# Changing a minibinder at the surface of a rubrerythrin domain

The starting design was a 65-residue minibinder that laid its first helix across the helices of its target, a rubrerythrin diiron-binding domain-containing protein from unclassified Bacillota.

Target sequence: MKQSIIVLFEELMQLEENFSTLYKNISILEGKFDMSIKNVSSVLSREELRHVEIYQKLIEDLKSKEPILIDVTLINDARGYLLMFKQNLNYTMLKSANEILVFALDLENKNGFILKQILELLLKDENENSKQLIAIFEELIIEEQKHALNLQKVIKY

Starting binder: NMSLRDMVVIAILELMEAGGWVDIVHRFSGSKEIKKIAKEILKEIDKIEKLLLKLLREVEKEEAQ

This is the structural model for those sequences.
């Protein structure tokens, strides 16, 4: 019933890679999105790659330390979102501009919920290795909120 | 094509992305001097962000007229 938090970070890293691909596709697609959305999406695609780098560094740092063990429920939630994302990514790009953006924002909200659950878990854990992670996840949550809000500011329904 | 408002939104995002890379350097460096410099840069980025938010508000007021 428990697994290393590294397994969760591997799932989250793949989620971020899929977000980067989605935002890259939006930024380069001809004829569907205006320049404001394309330019914002270009920045968000790069941000998601920076988040991949954060997870890579966390995984490397944690491999040599006492494992932080978590309930598999949160890992299974992340796997479910990743599967839905992978199954729907190419199909979603065929939809209307609004449908693509709603898909992106819904997935961002789900990712944000997982990040908040991780933070809650880290705050309850007394492990010194967990304390190092708290500030990182506080910033990831803030970045997710600001970037989602800024995408929404340029969407015109 | 792009409104001035949207240009400011993009400027904020670009600033925050640059800050994000500096934040990685701050968090993962083992050097006190690198951490000190990175922390100073992050403080300046925060000040610029506040100015950009002020700029955004003024551009939005202009567009509402």
């Amino acid at each position: 019933m428990k697994q290393s938090i590294i397994v969760l970070f591997e799932e989250l890293m793949q989620l971020e890679e899929n977000f980067s691909t989605l935002y890259k596709n939006i930024s380069i697609l001809e004829g569907k999105f205006d320049m404001s959305i394309k330019n914002v999406s270009s920045v968000l695609s790069r941000e998601e790659l920076r988040h991949v780098e954060i997870y890579q560094k966390l995984i490397e740092d944690l491999k040599s330390k006492e494992p932080i063990l978590i309930d598999v429920t949160l890992i299974n939630d992340a796997r479910g979102y990743l599967l839905m994302f992978k199954q729907n990514l190419n199909y979603t790009m065929l939809k209307s501009a609004n449908e693509i953006l709603v898909f992106a924002l819904d997935l961002e909200n789900k990712n944000g919920f997982i990040l908040k659950q991780i933070l809650e878990l880290l705050l309850k854990d007394e492990n010194e290795n967990s304390k190092q992670l708290i500030a990182i996840f506080e910033e990831l949550i803030i970045e997710e909120q600001k970037h989602a809000l800024n995408l929404q500011k340029v969407i015109k329904y | 094509n792009m409104s001035l408002r949207d240009m400011v939104v993009i400027a904020i995002l670009e600033l925050m992305e640059a800050g994000g890379w500096v934040d990685i350097v701050h968090r993962f460096s083992g050097s006190k001097e690198i951490k000190k410099i990175a922390k100073e840069i992050l403080k300046e980025i925060d000040k610029i962000e506040k100015l950009l938010l002020k700029l955004l508000r003024e551009v939005e007021k202009e567009e509402a007229q």

Binder D6 hydrogen-bonded to target S36, and binder L13 rested against target V40 and V43. Further along, binder E14 and E17 formed salt bridges with target R46 and R50, while binder W21, I24 and F28 covered the target from R50 to L58.

Nothing was measured in a lab; all structures and effects were computed. Each round changed the binder and was compared with the best design so far, the parent sequence.

## Round 1: F28A

F28A was predicted to be strongly deleterious. The phenylalanine had lain against target K57 and L58, and without it the binder could not be placed reliably. Alanine was probably too small to cover this patch.

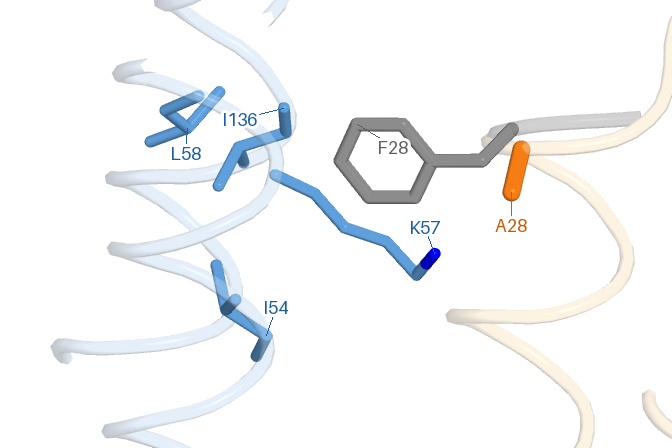
F28A laid onto the parent pose near target K57 and L58, with the old side chain gray, the new one orange and target residues blue. Dashes in these pictures mark polar contacts in a single prediction; the text counts only contacts that most of the models share.

## Round 2: G19A and I24Q

Together, G19A and I24Q were predicted to be beneficial, and both were carried forward. Glutamine gave up isoleucine's contact with target K57, kept target R50 and I54, and added a hydrogen bond to R50. Binder position 19 made no lasting contact, though alanine generally steadies a helix better than glycine. Either change could have helped.

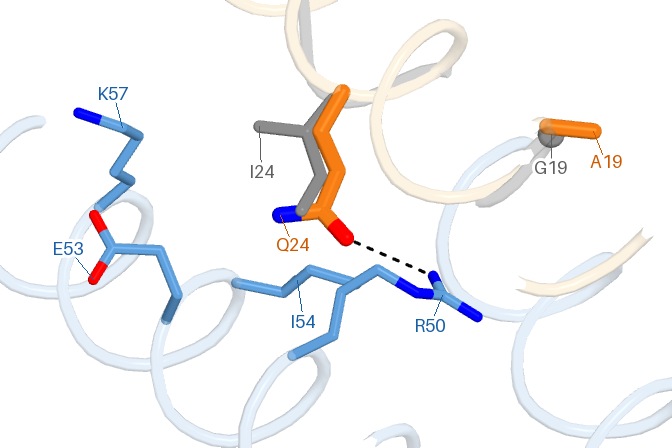
I24Q and G19A, with target R50, I54 and K57.

## Round 3: E14K and E17D

With E14K and E17D, the model found binding far less likely. The glutamates had paired with target R46 and R50, and the variant had no dependable pose. Lysine may have repelled R46, or aspartate may have been too short.

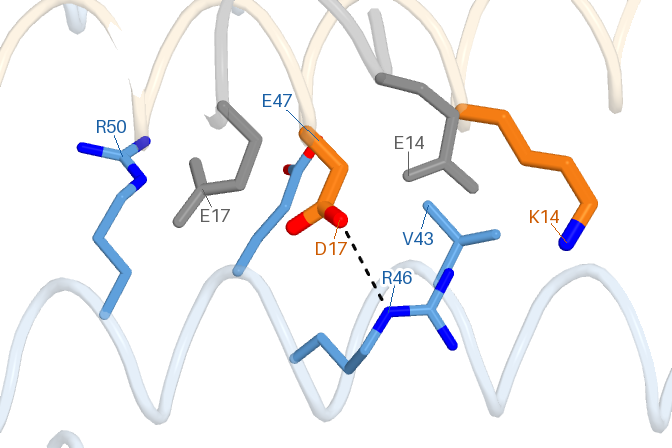
E14K and E17D near target R46, E47 and R50.

## Round 4: M2R and F28L

M2R with F28L was strongly deleterious in the prediction, leaving the placement uncertain. Binder M2 had touched target M35, and binder F28 had covered target K57 and L58. The pair put a charge at one greasy contact and shrank the other, so the blame could not be divided.

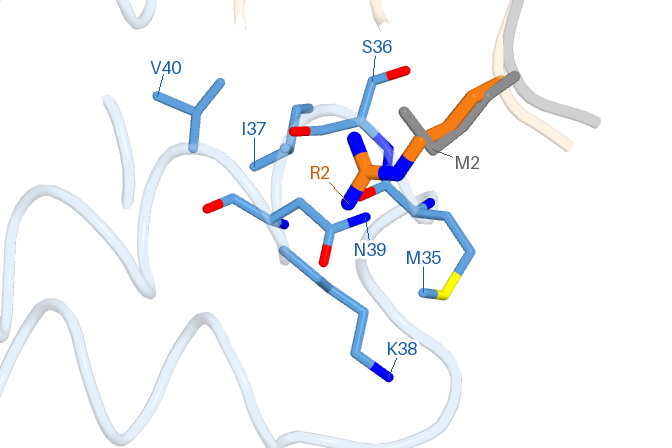
M2R laid onto the parent pose near target M35 and S36.

## Round 5: R5A and M16F

R5A and M16F made binding more likely, by the model, and joined the parent sequence. Alanine lost arginine's hydrogen bond to the backbone of target K153. Phenylalanine lay against target N150, where methionine had lacked a stable partner, and binder L13 now reached target L101. The extra packing may explain the gain, though neither change was tested alone.

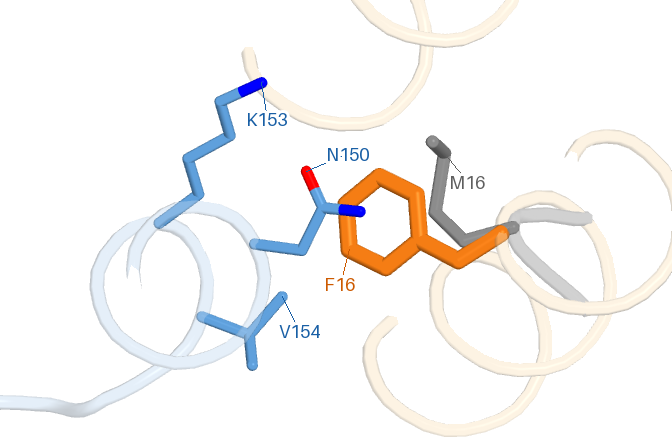
M16F near target N150, K153 and V154, with the old binder laid onto the new pose.

## Round 6: I34T

I34T was predicted to be neutral and was not kept. Neither side chain at this position in the binder's second helix engaged the target.

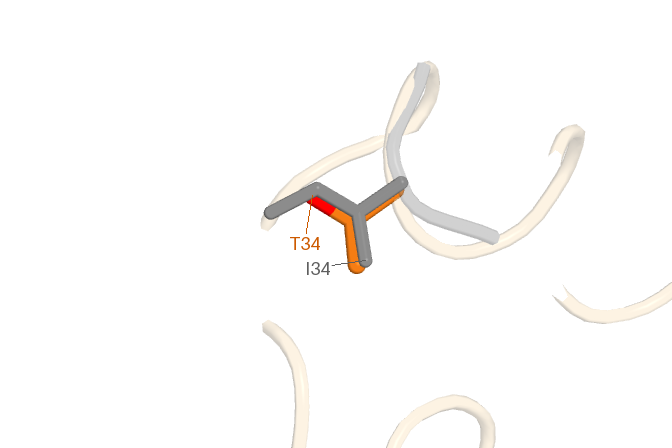
I34T, with no target residue close enough to draw.

## Round 7: I12Q and E14D

The model rated I12Q with E14D far less likely to bind and gave no trustworthy pose. Binder I12 had touched target V154, and binder E14 had contacted target V43 and R46. Both changes plausibly reduced nonpolar cover over a valine.

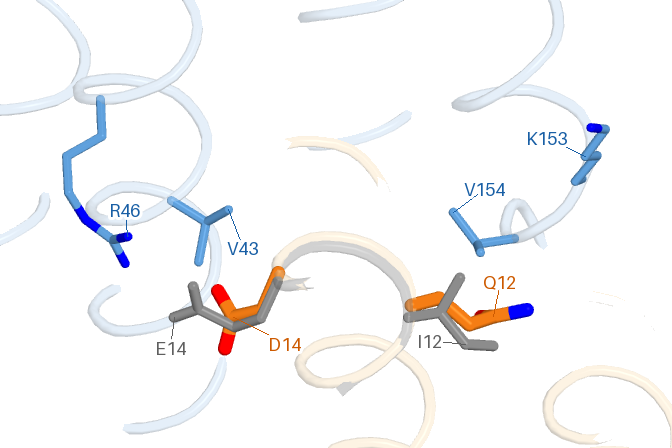
I12Q and E14D laid onto the parent pose near target V43, R46 and V154.

## Round 8: L53E

L53E was predicted to be strongly deleterious. Leucine, in the second helix, had leaned on target K153. Despite its opposite charge, glutamate made no lasting contact. The binder shifted, and its I12, L13 and F16 lost target V154, L101 and N150, respectively. Leucine may have helped hold this region in place.

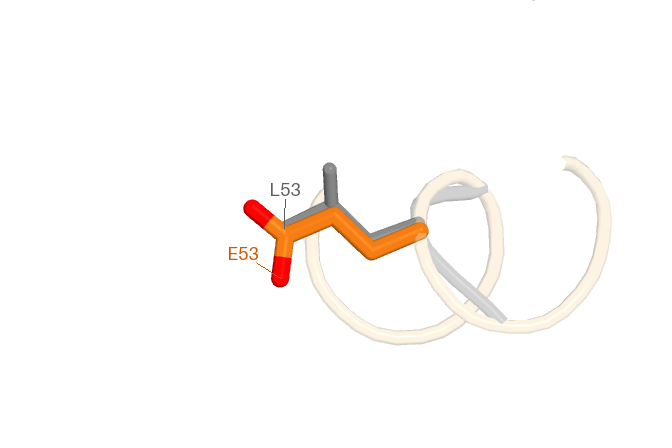
L53E, with the old binder laid onto the new pose and no target residue close enough to draw.

## Round 9: E14I

E14I was beneficial in the prediction and entered the parent sequence. Isoleucine kept the contact with target V43 but gave up the salt bridge to target R46. Binder E17 switched from target R50 to R46 and lost a like-charge clash with target E47. A nonpolar neighbor probably suited the valine, while the arginine still had a partner.

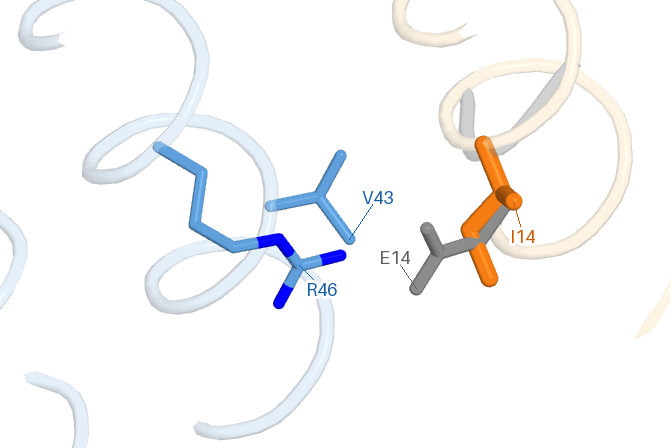
E14I beside target V43 and R46.

## Round 10: L13T and L53E

L13T with L53E was less likely to bind, by the model. Binder L13 had spanned target V40, V43 and L101, whereas the smaller, polar threonine reached only V43. Binder E53 touched target K153 this time, but binder D6 lost its hydrogen bond to target S36. Since L53E had already hurt alone, threonine's share was unclear.

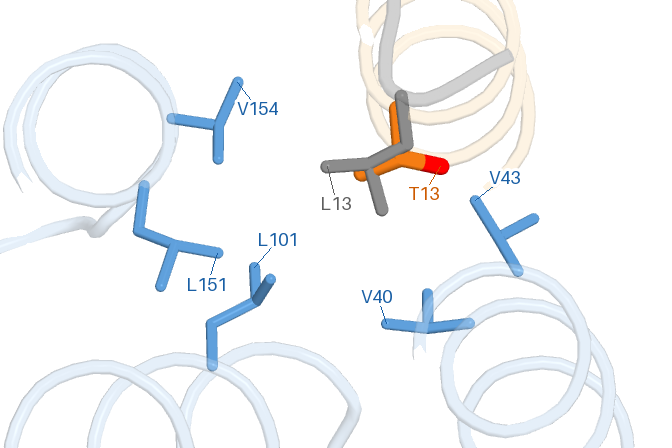
L13T among target V40, V43 and L101.

## Round 11: I14V and E17D

The prediction for I14V with E17D was deleterious. Valine still touched target V43. Aspartate kept the salt bridge to target R46 but lost glutamate's packing and a backbone hydrogen bond with target E47, and it sat close to E47's negative charge. Length seemed to matter, although both side chains were shortened at once.

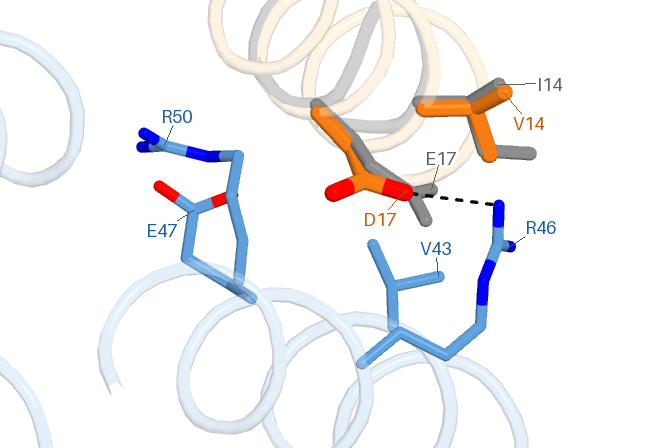
I14V and E17D near target V43, R46 and E47.

## Round 12: F16A and L56E

Combining F16A and L56E lowered the modelled likelihood of binding. Alanine still met target N150, with much less surface to offer. Binder E56 grazed target K156, where leucine had made no regular contact, and binder E60 gained a salt bridge to that lysine. This apparently did not offset losing the ring, the leucine or both.

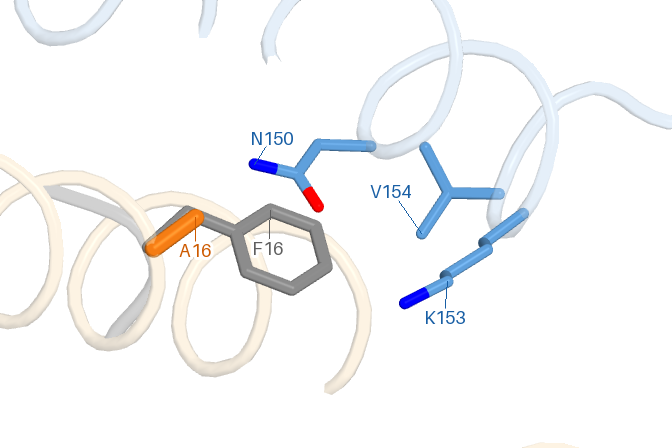
F16A near target N150, K153 and V154.

## Round 13: L15A and W21I

L15A and W21I were predicted to be deleterious. Tryptophan had covered target R50 and E53, while isoleucine only brushed target R46 and R50. Binder V9 and I14 also lost target V154 and V43. The missing ring was a plausible cause, but binder L15, though clear of the target, may have supported the fold.

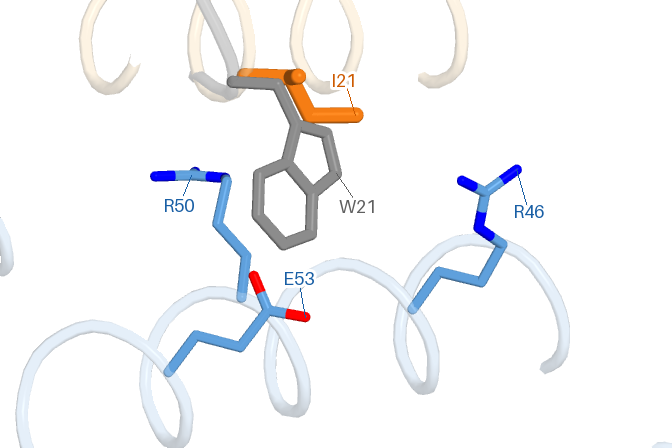
W21I near target R46, R50 and E53.

## Round 14: I10V

By the model, I10V was about as likely to bind as the parent sequence, which stayed unchanged. Valine touched target N39 as isoleucine had, so the extra carbon seemed dispensable.

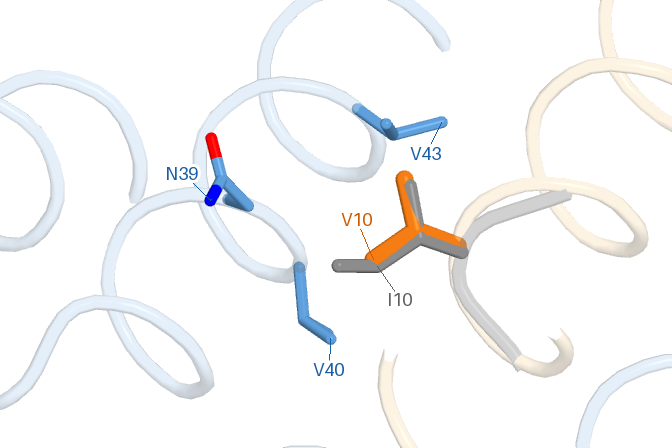
I10V near target N39, V40 and V43.

## Round 15: G20E

G20E was predicted to be deleterious. Glycine had only skimmed target R50. Glutamate formed salt bridges with target R50 and K146 but approached the negative target E143, and binder I14 and Q24 lost target V43 and I54. Repulsion or crowding probably outweighed the new pairs.

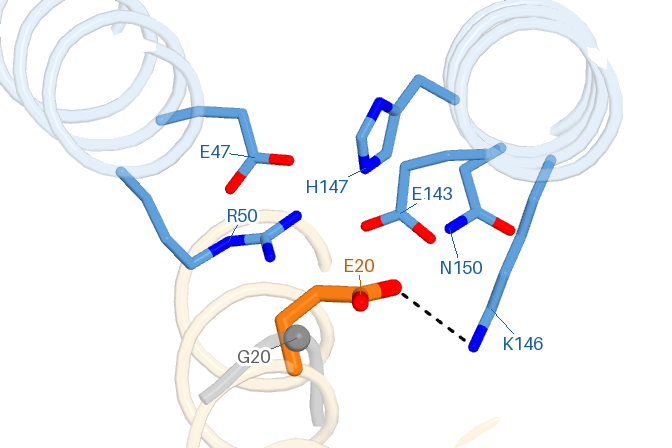
G20E among target R50, E143 and K146.

## Round 16: D6A

D6A left the binder far less likely to bind, by the model, and without a reliable placement. Aspartate had hydrogen-bonded to target S36, which alanine's side chain cannot do. That bond likely anchored this end of the helix.

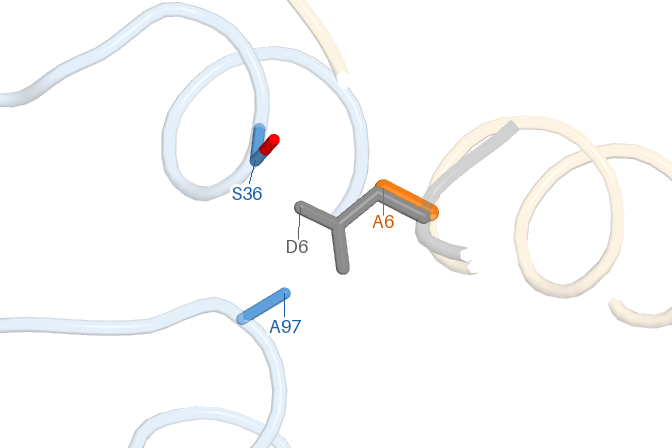
D6A laid onto the parent pose near target S36 and A97.

## Round 17: I10V and E17I

I10V with E17I was predicted to be strongly deleterious, and no dependable pose emerged. I10V alone had been neutral beside target N39, which pointed to E17I. Isoleucine could not replace glutamate's salt bridge to target R46, and it put a greasy group between charged target R46 and E47.

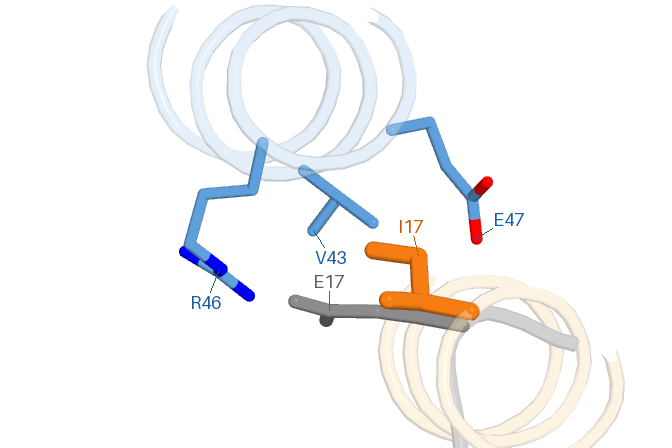
E17I laid onto the parent pose near target V43, R46 and E47.

## The final design

The best design came from round 9 and carried R5A, E14I, M16F, G19A and I24Q. Its modelled interface was confident, and it was predicted to be far more likely to bind than the starting design.

Final binder: NMSLADMVVIAILILFEAAGWVDQVHRFSGSKEIKKIAKEILKEIDKIEKLLLKLLREVEKEEAQ

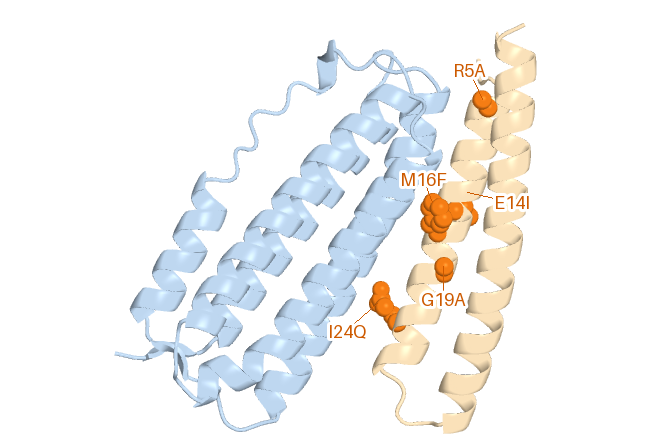
The final complex, with the target pale blue, the binder pale orange and the changed side chains as orange spheres.

## What this target wants

The predictions favored a first helix with a nonpolar face and a few well-placed polar groups. The clearest evidence supported binder D6 hydrogen-bonding to target S36, I14 against target V43, a long, acidic E17 beside target R46, and a bulky F28 near target K57. In the second helix, binder L53 was favored beside target K153.

Paired changes gave weaker support for nonpolar binder I12 at target V154 and L13 at target V40, V43 and L101. The same held for the rings of binder F16 and W21 over target N150 and R50, and for binder Q24 hydrogen-bonding to R50. Binder position 10 tolerated valine, and position 34 tolerated threonine.

The predictions argued against trimming the aromatic side chains, removing the acids at binder positions 6 and 17, and adding glutamate at binder positions 20 or 53. Extra salt bridges did not ensure a gain, and they accompanied predicted losses when packing elsewhere gave way.